Changing a minibinder against a Bacillaceae single-strand DNA-binding protein

Target sequence: MQSFTAVGRLTKEPNLVYSGDKARCEMVLAVEDRERNRTDFFPAVAWHQQAVNCANYLVKGQEVAIIGKWRSSNYTKNGQPMTRLEVEIESIKFLQAPKAR

Starting binder sequence: MTAEEFSERLLQAAEDEDYEAIERVLREGFAEFGTAETANLIVDSPQGPDILLDELGVDFNKIRASYLAEQ

Computed backbone of the complex, before any changes:
């Protein structure tokens, strides 16, 4: 059993793509670690209607609260085994929108 | 306006395909609850207003941006 929980902000506009009939929305979350004065970046993905909603209701800079789970993929790049991690979103709550500038 | 009233009015406007009413209800939600909570009310509603608004091509983020520019 594993879980991802964080409050973060979108670093770019959400990217809605389709694989056949399945909607997938790709995001990257910036999560601050104020104690260490650093920012971590987590690739995150939503599926189906949640993906459509993310694309329709989120913008770059939007603060969100996420609960999800880690997904890993193994692949080969230039002959080297590689692992990619991403968060598969289970629930999302929209928080503070970015201010207009 | 309560969250329940907002949800009922938005769903009715969407079912009526009344784009002016949809925008009006959204703007009232923005003023009452803020733009983030208004979005949560739409996407979390079990009655599915998010599906109807998507089918109608309603651009929530454009309406939100217009509203915020006026504030």
């Amino acid at each position: 059993m594993q879980s991802f929980t964080a409050v973060g902000r979108l670093t770019k506009e959400p990217n809605l793509v389709y694989s056949g009939d399945k909607a997938r929305c790709e995001m990257v979350l910036a999560v601050e670690d104020r104690e260490r004065n650093r920012t971590d970046f987590f690739p995150a993905v939503a599926w189906h209607q949640q993906a459509v909603n993310c694309a329709n209701y989120l913008v770059k800079g939007q603060e969100v609260a996420i609960i999800g789970k880690w997904r890993s993929s193994n692949y080969t790049k230039n002959g080297q085994p590689m692992t990619r991690l991403e968060v598969e979103i289970e629930s999302i709550k929209f928080l503070q929108a970015p201010k207009a500038r | 306006m309560t969250a329940e009233e907002f949800s009922e009015r938005l769903l009715q406007a969407a079912e009526d395909e009344d784009y002016e009413a949809i925008e009006r209800v959204l703007r009232e939600g923005f003023a009452e609850f803020g733009t983030a909570e208004t979005a949560n009310l739409i996407v979390d509603s079990p009655q599915g207003p998010d599906i109807l608004l998507d089918e109608l091509g309603v651009d929530f983020n454009k309406i939100r941006a217009s509203y915020l520019a006026e504030q």

All structures and binding outcomes here are computed predictions, with no measurements behind them.

Step 1. Does changing the binder's asparagine 40 to glutamate weaken or strengthen binding? Prediction: It weakens binding greatly. Asn40, in helix 3, lies against target Lys93 and Phe94 and hydrogen-bonds to the Phe94 backbone, whereas the variant has no reliable bound structure. Glutamate's side chain cannot donate a hydrogen bond, which may matter beside this target strand. The starting binder remains the best design so far.

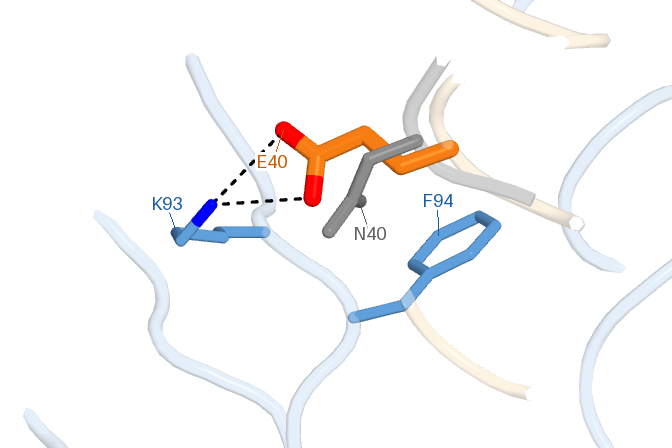
Binder asparagine 40 to glutamate, with the old side chain gray, the new one orange, and target Lys93 and Phe94 blue. Only one of the repeated predictions is pictured each time, with dashes for its possible hydrogen bonds; only those that persist from model to model count as bonds in the text.

Step 2. What's the likely effect of valine 43 to glutamine with asparagine 61 to valine? Prediction: A large loss in binding. Gln43 hydrogen-bonds to the target's Ile92 backbone but gives up valine's packing against Asn53 and Tyr57. Val61 loses asparagine's hydrogen bonds to the target backbone at Asn56 and Leu58, and also leaves Tyr57. Either change could be responsible, and neither is kept.

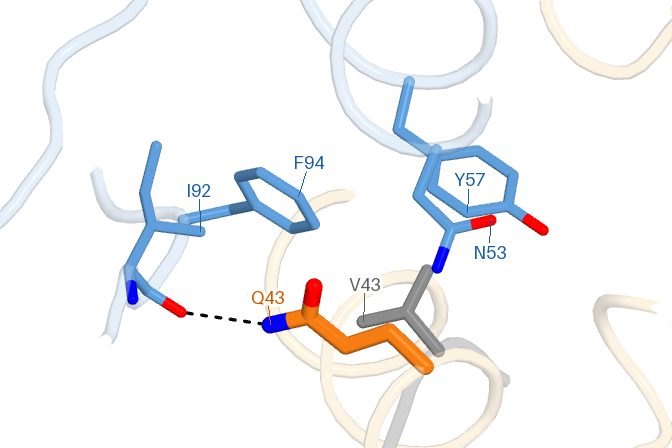
Binder valine 43 to glutamine, with target Asn53, Tyr57, Ile92 and Phe94.

Step 3. Is binding lower or higher after asparagine 40 to isoleucine and isoleucine 51 to serine? Prediction: Much lower. The binder cannot be placed with confidence. Ile40's side chain cannot hydrogen-bond to target Phe94, and the small Ser51 may forfeit packing against target Gln49. Both are dropped.

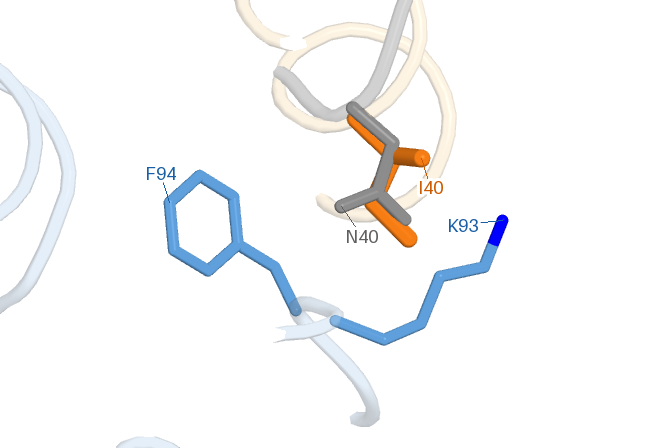
Binder asparagine 40 to isoleucine, overlaid on the earlier pose beside target Lys93 and Phe94.

Step 4. If the binder carried valine 25 to isoleucine, asparagine 40 to tyrosine and asparagine 61 to glycine, would binding get stronger? Prediction: No, it would weaken. Tyr40 still meets target Lys93 and Phe94 but lacks the backbone hydrogen bond, Gly61 only grazes target Asn56, and position 25 makes no lasting contact. Binder Ala36 also shifts from target Phe94 and Leu95 to Ala97. None is kept.

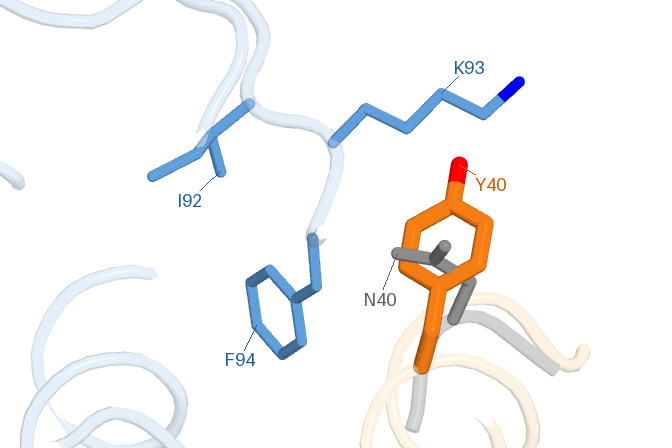
Binder asparagine 40 to tyrosine, with target Ile92, Lys93 and Phe94.

Step 5. After valine 43 to phenylalanine, glycine 48 to alanine and asparagine 61 to glycine, does the binder bind more or less avidly? Prediction: Far less avidly, it seems. No convincing complex forms. Phenylalanine may crowd the space valine fills against target Asn53, Tyr57 and Phe94, though losing Asn61's hydrogen bonds or stiffening the loop at position 48 could also contribute. All are discarded.

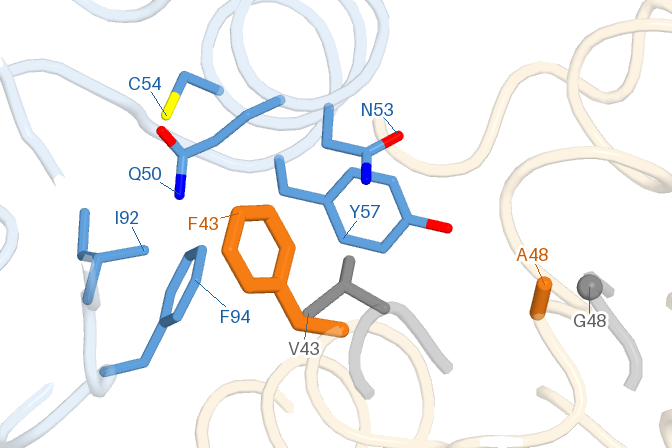
Binder valine 43 to phenylalanine and glycine 48 to alanine, with target Asn53, Tyr57 and Phe94.

Step 6. Do threonine 35 to proline, alanine 39 to leucine and asparagine 61 to serine weaken or strengthen binding? Prediction: They weaken it sharply. The bound arrangement becomes uncertain. Proline may disturb helix 3, leucine may overfill Ala39's place against target Tyr57 and Phe94, and serine may fall short of Asn61's partners. The starting design stays.

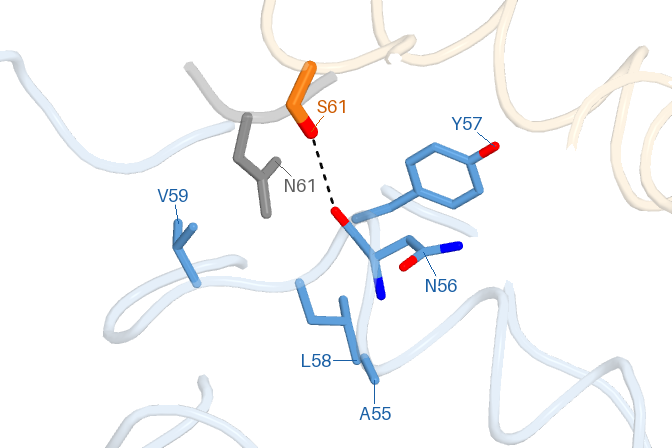
Binder asparagine 61 to serine, with target Ala55 through Val59.

Step 7. What's the likely effect of asparagine 40 to aspartate, leucine 53 to histidine and phenylalanine 60 to tyrosine? Prediction: A large loss in binding. No dependable structure shows why. Aspartate removes asparagine's hydrogen-bond donor beside target Phe94, while the other changes add polarity near target Tyr57, so any could contribute. None carries forward.

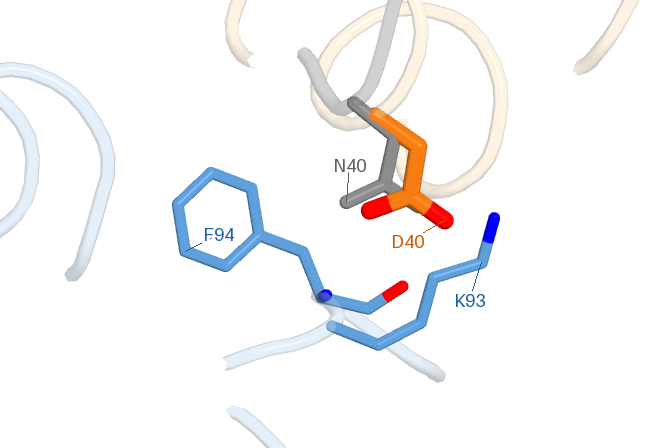
Binder asparagine 40 to aspartate, overlaid on the earlier pose beside target Lys93 and Phe94.

Step 8. Is binding lower or higher after aspartate 54 to serine and phenylalanine 60 to histidine? Prediction: Lower. Ser54 preserves the hydrogen bond to target Asn56, and His60 still rests against target Tyr57, so the contacts don't explain the loss. Both are dropped.

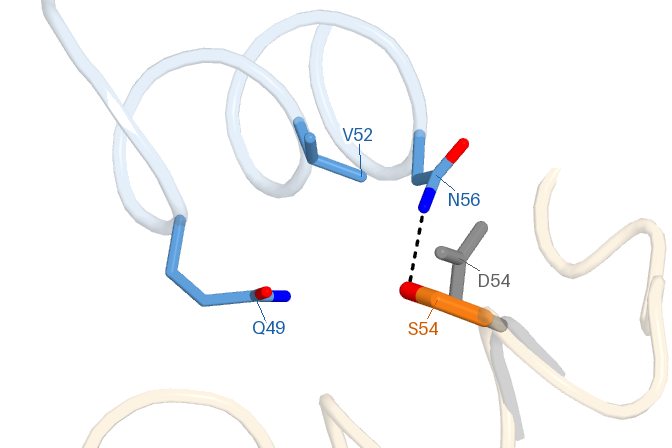
Binder aspartate 54 to serine, with target Gln49, Val52 and Asn56.

Step 9. If the binder carried asparagine 61 to leucine, would binding get stronger? Prediction: Yes, it would. This helix 5 position gives up its hydrogen bonds to the target backbone, and leucine packs against target Asn56, Tyr57 and Val59. A well-fitting nonpolar side chain apparently suits the aromatic ring and valine better than an amide does. This becomes the best design so far.

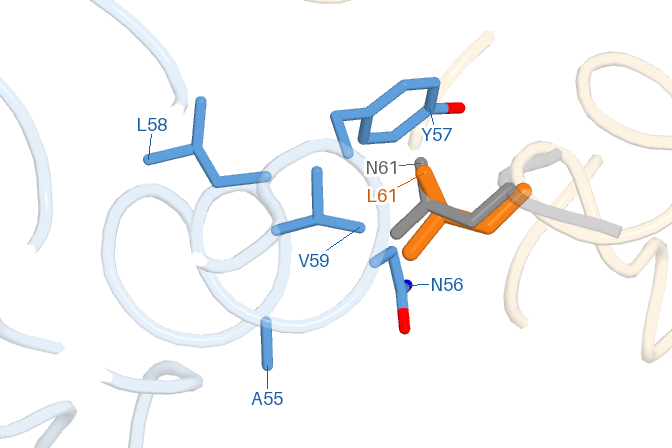
Binder asparagine 61 to leucine, with target Ala55 through Val59.

Step 10. After asparagine 40 to tyrosine, phenylalanine 60 to tyrosine and leucine 61 to glycine, does the binder bind more or less avidly? Prediction: Far less avidly, it seems. The variant finds no clear placement. It presumably loses both Asn40's hydrogen bond and Leu61's packing, while adding a hydroxyl near target Tyr57. All are set aside.

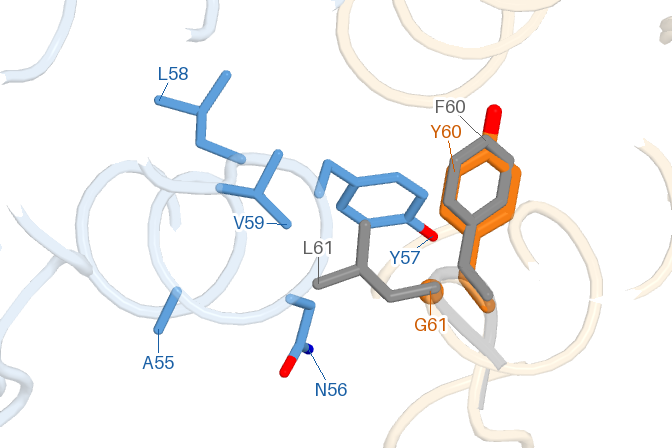
Binder leucine 61 to glycine and phenylalanine 60 to tyrosine, overlaid on the earlier pose beside target Ala55 through Val59.

Step 11. Does leucine 53 to glutamine weaken or strengthen binding? Prediction: It weakens binding greatly. Binder Gln53 packs against target Tyr57, which leucine only brushes, but binder Asp50 loses target Asn53 and binder Ile51 loses target Gln49. Leucine may therefore help hold helix 4 in position, and it stays.

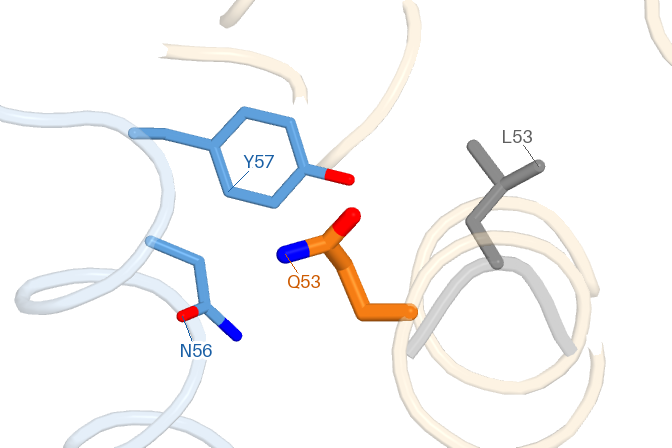
Binder leucine 53 to glutamine, with target Asn56 and Tyr57.

Step 12. What's the likely effect of serine 45 to asparagine with aspartate 54 to glutamine? Prediction: Likely a gain in binding. Position 54 trades a hydrogen bond to target Asn56 for one to target Gln49, plus packing against target Val52. Loop position 45 makes no consistent contact either way. Glutamine's longer reach may help, although neither change is tested alone. Both join the best design so far.

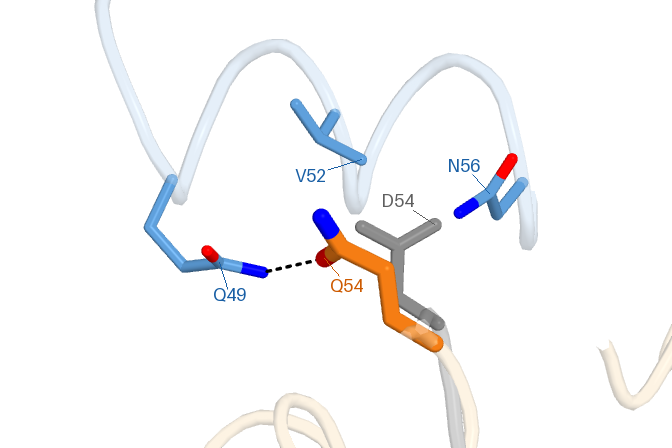
Binder aspartate 54 to glutamine, with target Gln49, Val52 and Asn56.

Step 13. Is binding lower or higher after alanine 36 to tyrosine and alanine 39 to tyrosine? Prediction: Much lower. Ala36 sits against target Phe94 and Leu95, and Ala39 against target Tyr57 and Phe94. The variant yields no trustworthy complex, probably because bulky rings cannot fit where helix 3 approaches so closely. Neither is kept.

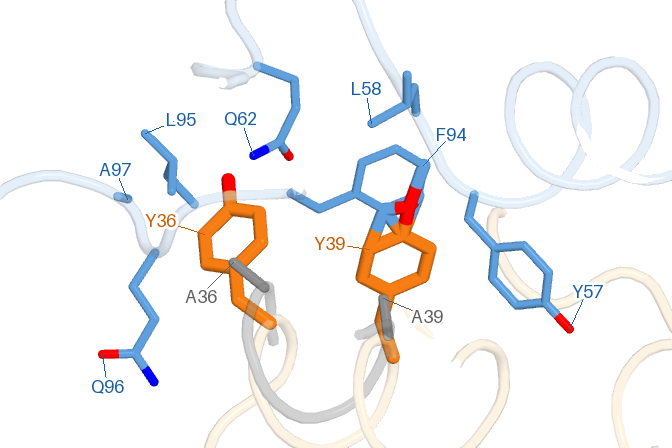
Binder alanines 36 and 39 to tyrosine, with target Tyr57, Phe94 and Leu95.

Step 14. If the binder carried leucine 61 to tyrosine, would binding get stronger? Prediction: No, it would weaken greatly. Tyr61 keeps contact with target Val59 but loses target Asn56 and Tyr57, suggesting that its large, flat ring cannot settle where leucine does. Leucine stays.

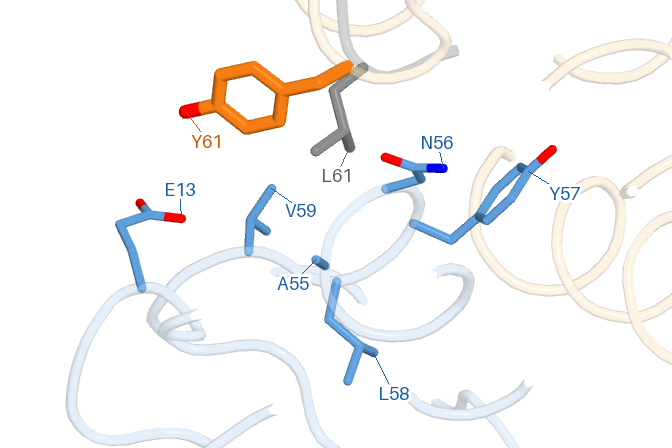
Binder leucine 61 to tyrosine, with target Glu13 and Ala55 through Val59.

Step 15. After leucine 61 to glycine, does the binder bind more or less avidly? Prediction: Less avidly, it seems. Leucine's packing shrinks to a faint touch on target Asn56. Binder Arg64 gains a hydrogen bond to the target's Tyr57 backbone, apparently too little to compensate. The change is dropped.

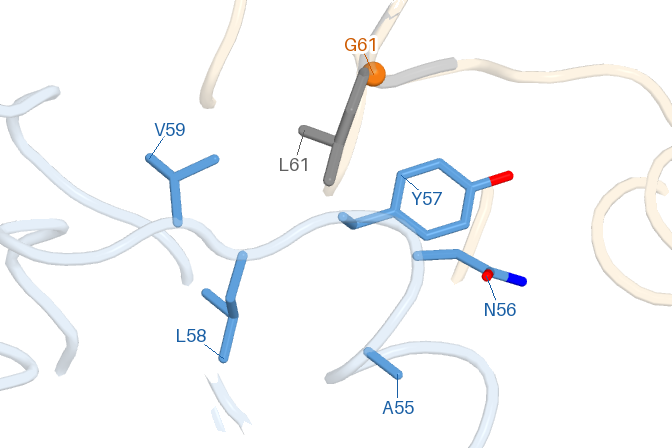
Binder leucine 61 to glycine, with target Ala55 through Val59.

Step 16. Do serine 7 to isoleucine, glutamine 12 to glutamate and alanine 39 to glycine weaken or strengthen binding? Prediction: They strengthen it. Positions 7 and 12, in helix 1, make no lasting target contact, and Gly39 only skims target Tyr57 and Phe94, where alanine packs. Binder Arg64 regains a hydrogen bond to target Gln62, also seen in the starting design, but the contacts don't clearly explain the improvement. All three are kept.

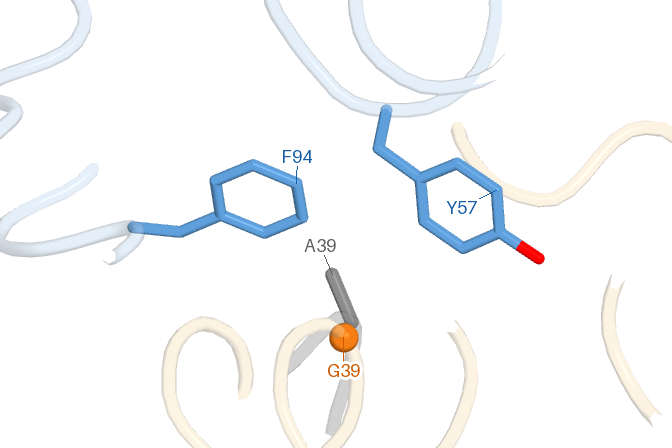
Binder alanine 39 to glycine, with target Tyr57 and Phe94.

Step 17. What's the likely effect of isoleucine 42 to arginine? Prediction: A large loss in binding. Ile42 leans on target Tyr57, and with arginine there is no reliable bound structure. A long, charged side chain probably fits this nonpolar contact poorly. Isoleucine stays.

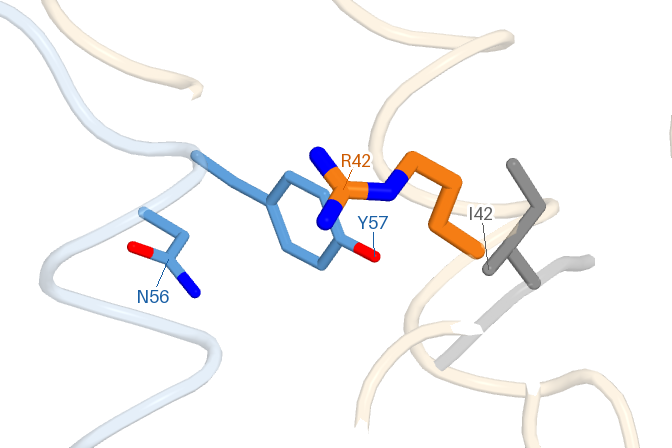
Binder isoleucine 42 to arginine, with target Asn56 and Tyr57.

The best design overall combines the changes from steps 9, 12 and 16, and is predicted to bind far better than the start, with a confidently modelled interface.

Final binder sequence: MTAEEFIERLLEAAEDEDYEAIERVLREGFAEFGTAETGNLIVDNPQGPDILLQELGVDFLKIRASYLAEQ

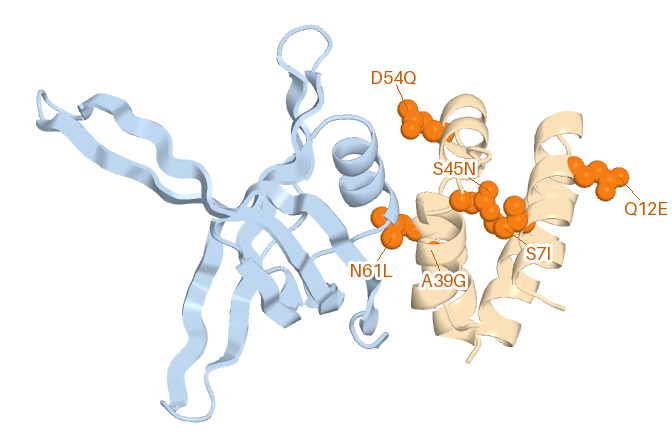
The final complex, with the target pale blue, the binder pale orange and side chains that differ from the start as orange spheres.

The predictions favor a binder that covers target Tyr57 and Phe94 with close-fitting nonpolar side chains: Ala36, Ile42, Val43, Phe60 and Leu61. They also favor a small residue at binder position 39 and leucine at 53, which may support helix 4.

Polar binder residues complete the modelled interface. Asn40 hydrogen-bonds to the target's Phe94 backbone, and every variant replacing it fares worse. Asp50, Gln54 and Arg64 hydrogen-bond to target Asn53, Gln49 and Gln62 respectively, while Asp44 forms a salt bridge with target Lys93.

In the binder, the predictions argue against glutamate at 40, arginine at 42, glutamine at 53, and tyrosine or glycine at 61. Larger side chains at 36, 39 and 43 also look unfavorable, though that evidence comes only from combined changes.